# Designing a minibinder against a YhcH/YjgK/YiaL family protein

The target is a YhcH/YjgK/YiaL family protein from Pseudodesulfovibrio sp.

Target sequence: MILDILENANRYAHLHPRLATAFAVLGRADLDHLPNGRLELDGDELFAVIMRIQGKSPDEAKLEVHDRYIDLHYVIAGTEEIGWKARTRLNGPPVETADDAAFHDDEPDVTTRLTPGTFAIHFPEDAHRTMVSPSDIHKVVVKIAL

Starting binder: GNEEKKEFEEKLKKVIEMAKKGEIDKEKAYSLFSAIFKNMDNEELEKFIAEYLEEFIKAVRKVEKRR

Backbone model:
Amino acid sequence: MILDILENANRYAHLHPRLATAFAVLGRADLDHLPNGRLELDGDELFAVIMRIQGKSPDEAKLEVHDRYIDLHYVIAGTEEIGWKARTRLNGPPVETADDAAFHDDEPDVTTRLTPGTFAIHFPEDAHRTMVSPSDIHKVVVKIAL
Amino acid sequence: GNEEKKEFEEKLKKVIEMAKKGEIDKEKAYSLFSAIFKNMDNEELEKFIAEYLEEFIKAVRKVEKRR
């Protein structure tokens, strides 16, 4: 897992060919006015999901992993607690699967708080629990195909 | 200064044109942009986002996926 502020994005752009483009999308002046839903960039190779949601309690959320995508999470407004655990430390098989997501009941080993202008990068090796907040969250998740 | 901005825009325009003409594949187009991105200052980045990002994405989206 990588956690940083958008101003430091150029440190990580080399990790995948499409990451620089993903970071550039997060820099749009109109980002906070874009509607909820899927923003097509390059089909399934690169897209964003814009969300304005009511935050969950920790017990309403599960650790998840993805096989086919890198996730770039970015907070526009509000705060989000993201839980993390190394995928190889997950106990047993997933309790639920859906598309490119597998969910686990494990407790995170680390929790971190994302504020506006903060991003997190999750690779397939990163189990992550998201959308936890006492308040509403305005965020973007950019999906970068492997 | 103005000469550096002009050179930077020339590089961006070249990548976009090569992608439009199919002279490079998607992965190369993204990688060339990534190399330019790494060296952008804030002003150059703001200009790229405002003026070139959408055209870049549109051009790359049309490129042959297999390479």

Every structure and binding outcome here comes from computation, and none has been measured.

## Along the binder's second and third helices

What do K38A and I49V together do to complex formation?

Result: It is predicted to be unaffected. On the binder's third helix, V49 covers the target's A24, G27 and R28 just as isoleucine does. On the second, A38 makes a backbone hydrogen bond to the target's N10, which lysine only grazes. The starting design remains the parent, the best so far and the basis for the next variant.

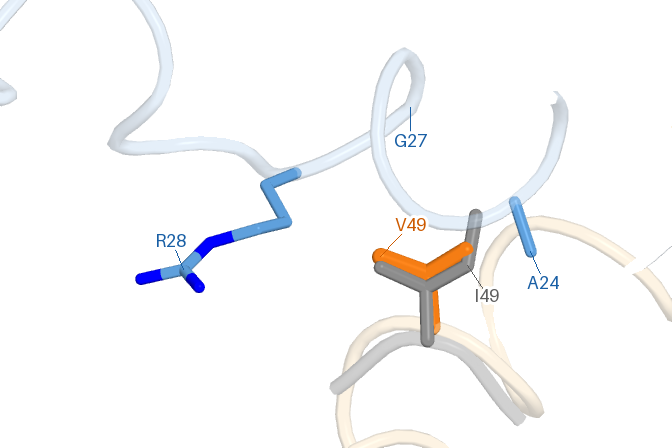
I49V beside the target's A24, G27 and R28, with the old side chain gray, the new one orange and target residues blue. Dashes in these pictures mark polar contacts in a single prediction; the discussion ignores those that don't recur across predictions.

Does the E64K variant bind more strongly or more weakly?

Result: Neither; predicted binding is about equal. Near the end of the third helix, neither glutamate nor lysine makes steady contact with the target, which probably explains the indifference. The parent stays.

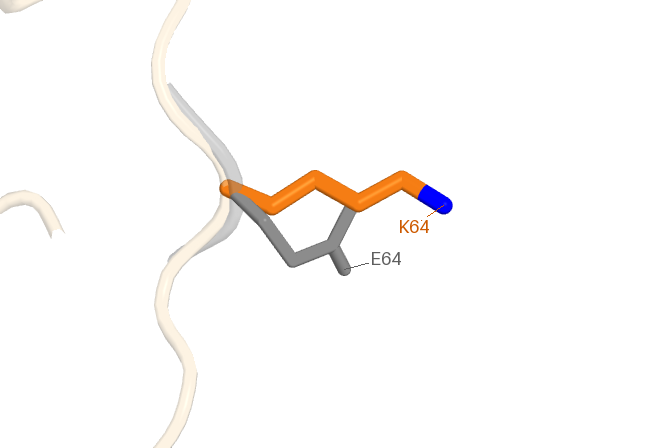
E64K, with no target residue close enough to draw.

Would E27N with F33Y hurt the binder's grip?

Result: Yes, it is predicted to weaken binding. The binder's N27 hydrogen-bonds to the target's R18, where glutamate only brushes P17. Y33 lies on the target's A20 and T21, as phenylalanine does. Its added hydroxyl may suit that largely nonpolar patch poorly, but either swap could be responsible, and both are dropped.

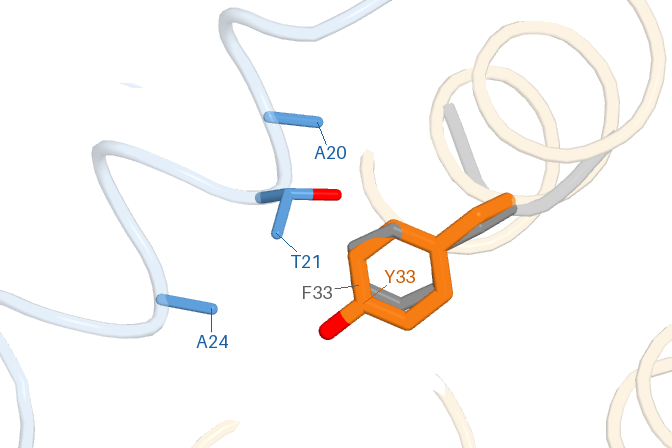
F33Y with the target's A20, T21 and A24.

## The binder's loop and the flanks of the interface

Is binding lost with D41Y?

Result: No, the prediction is a gain. Aspartate in this binder loop has no steady partner, whereas tyrosine packs against the target's E7, A9 and N10 and hydrogen-bonds to the L6 backbone. A large neutral ring plausibly suits the neighborhood of acidic E7 better than another negative charge.

The pose shifts too: the binder's F33 reaches the target's A24 as its F48 and I49 leave it. This variant becomes the parent.

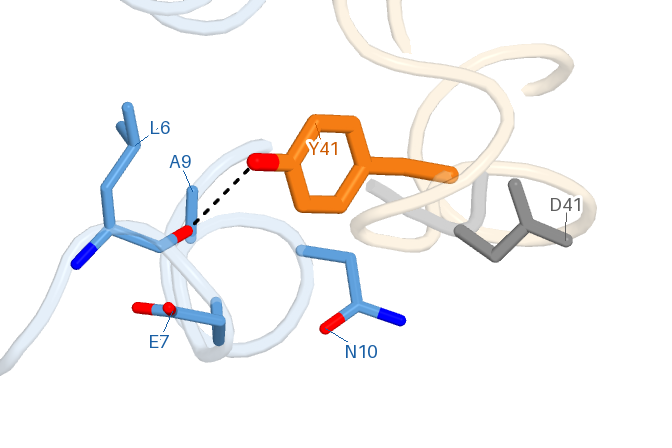
D41Y near the target's L6, E7, A9 and N10, with the old binder laid onto the new pose.

How do Y30F and K47R affect complex formation?

Result: It is predicted to be strongly disfavored. The binder's F30 still packs on the target's P17, R18 and T21, but without a hydroxyl it touches D42 instead of hydrogen-bonding to it. On the third helix, R47 gives up lysine's contact with the target's A29 and only skims G27. This variant cannot separate the two effects, and the parent stays.

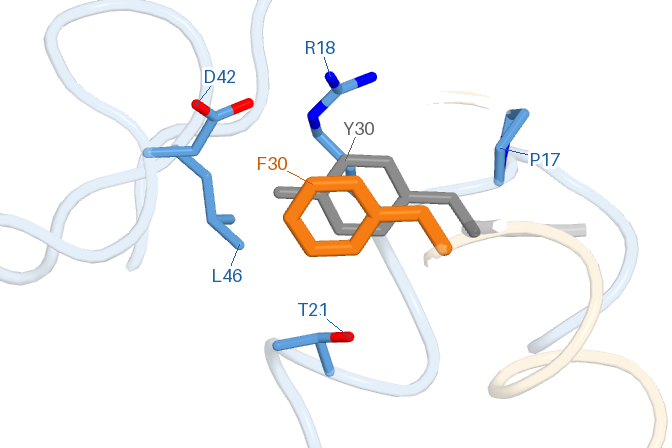
Y30F among the target's P17, R18, T21, D42 and L46.

With K47R alone, is binding stronger or weaker?

Result: Much weaker, by prediction. The contact with the target's A29 disappears again, and the binder's A50 comes off the target's R28. Charge is unchanged, so arginine's broader tip may simply fit this edge badly. This swap is enough to account for the previous decline, and it is discarded.

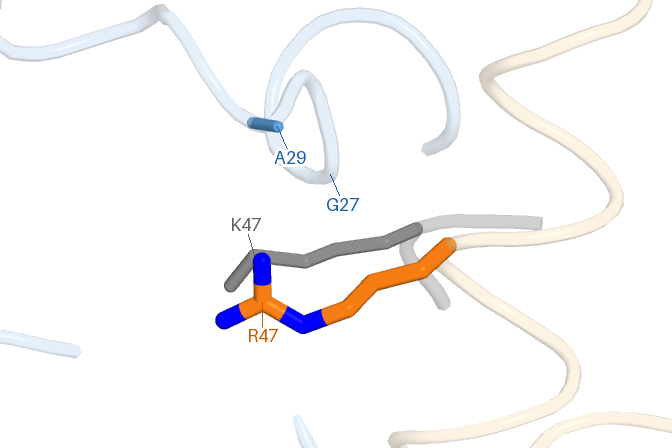
K47R beside the target's G27 and A29.

Would M40A with E43R loosen the binder's hold?

Result: No, it is expected to improve it. The binder's E43 sits against the target's E7, acid against acid. Arginine removes that likely repulsion, packs on the target's L6 and E7, and hydrogen-bonds to its L26 backbone. In the binder's loop, A40 makes a backbone hydrogen bond to the target's N10, where methionine has no steady contact.

The binder's Y41 lets go of the target's L6 and E7, while its K38 settles onto A13 and H14. Both swaps carry forward and share the credit.

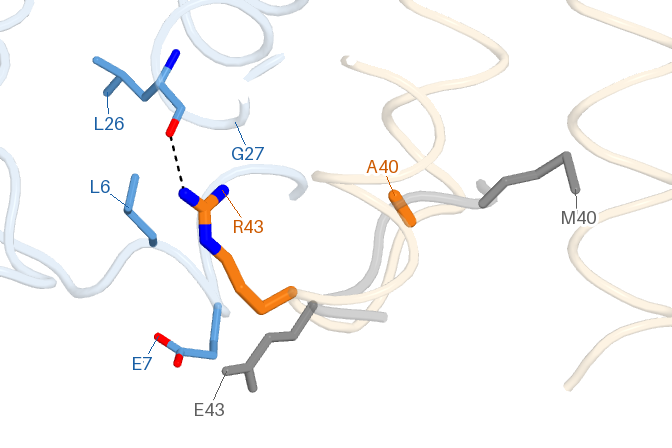
E43R and M40A, with the target's L6, E7, L26 and G27.

## The target's central helix and its surroundings

Does binding decline with R43Q and L53W?

Result: Yes, predicted binding falls sharply. The binder's Q43 hydrogen-bonds to the target's E7 but loses the positive charge and the contacts with L6 and L26. W53 keeps leucine's contacts with the target's A24, V25 and R28 and adds L41. Its bulk may push the helices apart, since the binder's A50 leaves the target's G27, though neither swap is isolated. The parent stays.

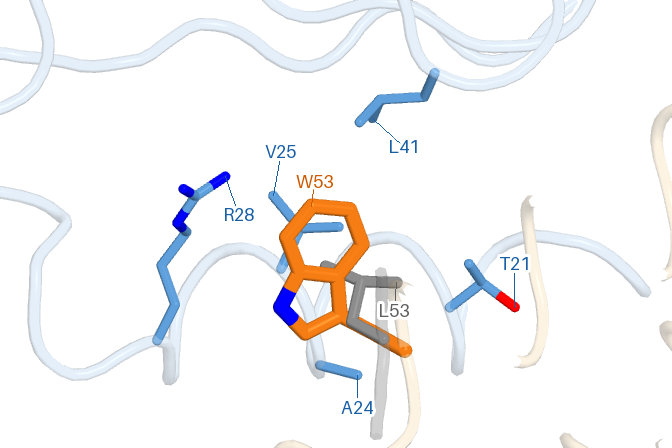
L53W with the target's T21, A24, V25, R28 and L41.

What happens to complex formation with F33I?

Result: It is predicted to be heavily disfavored. The binder's F33 spreads across the target's A20, T21 and A24, while isoleucine hardly reaches T21. Contacts made by the binder's K38, R43 and A50 also go. Hydrophobicity alone seems insufficient: these small helix residues apparently need a flat, nonpolar ring to cover them. F33 stays.

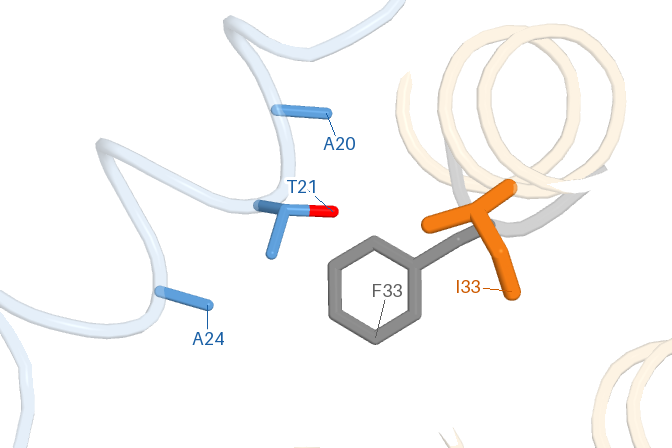
F33I facing the target's A20, T21 and A24.

Stronger or weaker: how does Y30F with E46I bind?

Result: Stronger, in the model. The binder's E46 only grazes the target's L6, E7, A9 and N10. Isoleucine packs on L6, giving it a nonpolar partner and removing another acid from near E7. The binder's R43 trades its bond to the target's L26 backbone for a salt bridge with E7 and a hydrogen bond to Y74.

The binder's F30 rests on the target's R18, T21 and D42, losing the P17 contact and the D42 hydrogen bond. That bond looks dispensable here, though Y30F may not itself help. The pair becomes the parent.

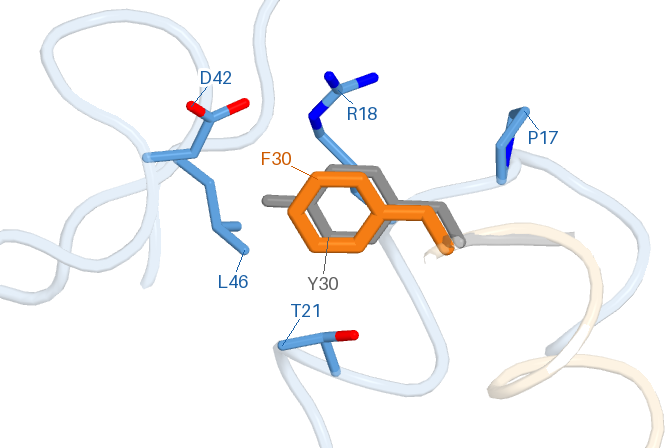
Y30F with the target's P17, R18, T21, D42 and L46.

Would F33N with I46H weaken the grip?

Result: Yes, a large loss is predicted. The binder's N33 hydrogen-bonds to the target's T21 but gives up the ring's packing across A20, T21 and A24. H46 keeps the target's L6 and adds G27, with a more polar side chain. Losing the ring fits the F33I outcome, although histidine may contribute. Neither swap is kept.

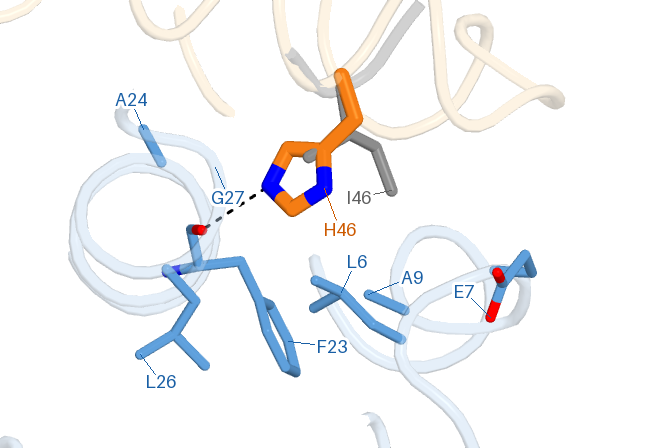
I46H with the target's L6, E7, A9, F23, A24, L26 and G27.

Is binding lost with K38M?

Result: No, it is predicted to be preserved. Like lysine, the binder's M38 packs on the target's A13 and H14 and keeps a backbone hydrogen bond to N10. The positive charge therefore seems unnecessary. With no clear gain, the parent keeps K38.

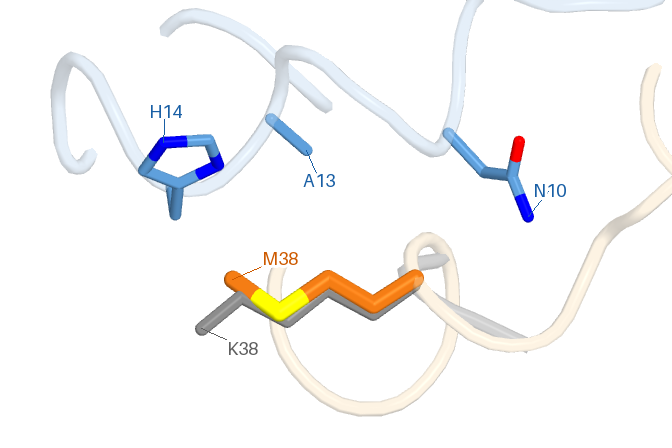
K38M beside the target's N10, A13 and H14.

What is the effect of K26S and F33K on complex formation?

Result: It is predicted to be strongly disfavored, and no reliable bound arrangement emerges. In the parent, the binder's K26 forms a salt bridge with the target's D42, which serine cannot do. F33K replaces the ring over the target's A20, T21 and A24 with a flexible, charged chain. Both are plausible costs, but there are no trustworthy new contacts to inspect. The parent stays.

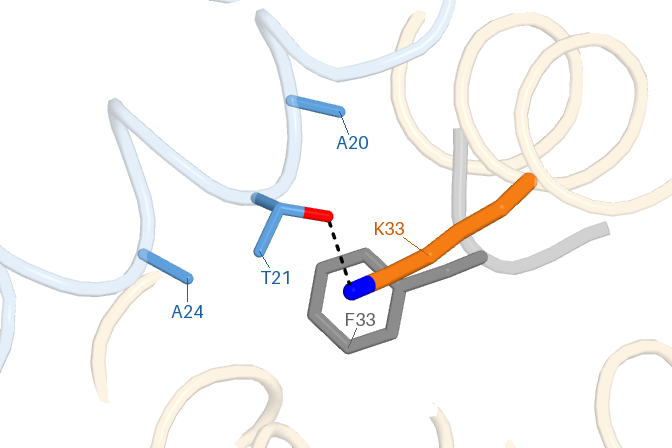
F33K with the target's A20, T21 and A24.

## Charged edges and helix faces

Is binding stronger or weaker with E27D and R43K?

Result: Neither; the prediction is about level. The binder's D27 preserves glutamate's salt bridge with the target's R18. K43 packs on the target's L6 and E7, without arginine's salt bridge to E7 or hydrogen bond to Y74. Keeping the charges may matter more than those exact bonds. The parent is unchanged.

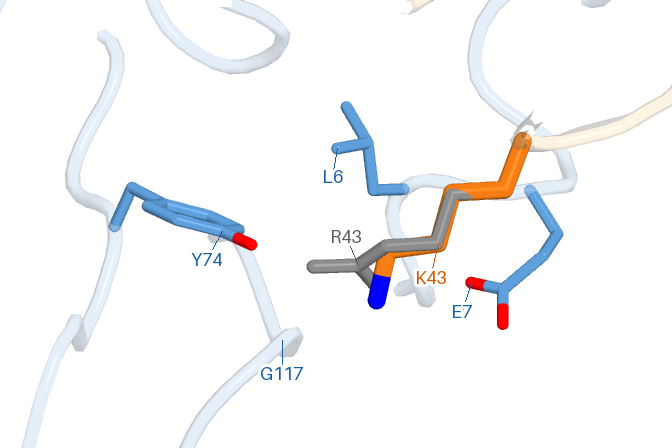
R43K with the target's L6, E7, Y74 and G117.

Would A50M hurt the binder's hold on the target?

Result: Yes, it is predicted to weaken it greatly. The binder's A50 sits against the target's G27, and methionine extends to L6, F23 and A24 as well. Yet the binder's K38 loses the target's N10, A13 and H14. Alanine against glycine lets helices approach closely, so the longer chain probably forces the binder to reseat. A50 stays.

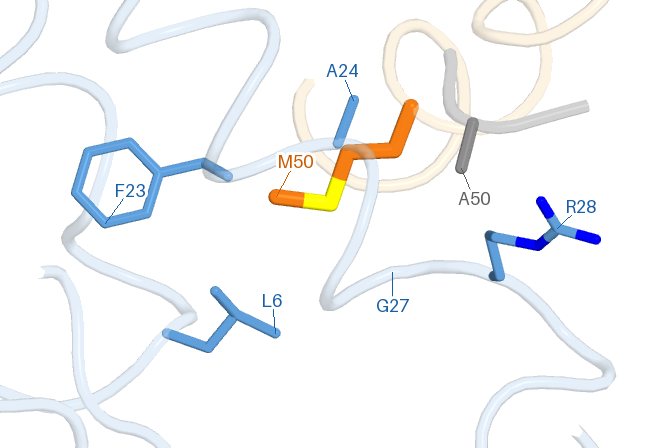
A50M among the target's L6, F23, A24, G27 and R28.

Does binding drop with S34V and R61M?

Result: No, it is expected to hold steady. The binder's V34 packs on the target's A13, P17 and A20, which serine only brushes. M61 exchanges arginine's hydrogen bond to the target's E40 backbone for contact with D42. Meanwhile, the binder's K38 leaves the target's A13 and H14, so gains and losses may cancel. The parent is retained.

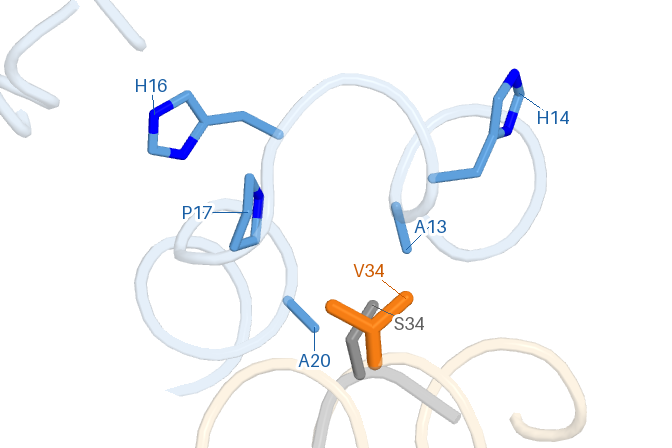
S34V with the target's A13, H14, H16, P17 and A20.

## What this target wants

The best design carries Y30F, M40A, D41Y, E43R and E46I. It is predicted to bind far better than the start, with a confidently modelled interface.

Final binder: GNEEKKEFEEKLKKVIEMAKKGEIDKEKAFSLFSAIFKNAYNRELIKFIAEYLEEFIKAVRKVEKRR

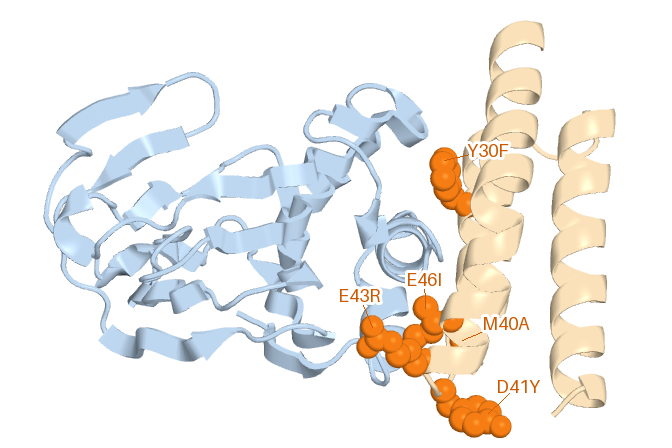
The final complex, with the target pale blue, the binder pale orange and side chains that differ from the start as orange spheres.

The predictions favor nonpolar cover for the target's helix from A20 to G27. The binder's F33 lies across A20, T21 and A24, and every variant replacing it fares worse. Its F30, L53 and untested F37 extend that cover, while its untested I57 meets the target's L41.

Near the target's L6 and E7, the favored designs shed acids, with a positive residue at binder position 43, isoleucine at 46 and tyrosine at 41. That tyrosine helps when introduced, although it is not a steady contact in the final complex. On the other flank, the binder's K26 and E27 pair with the target's D42 and R18. Binder positions 34, 38, 49, 61 and 64 appear tolerant of the swaps tried.

The predictions argue against bulk at binder position 50, arginine in place of K47 and, less certainly, tryptophan at 53. On this surface, they favor a close fit over simply touching more of the target.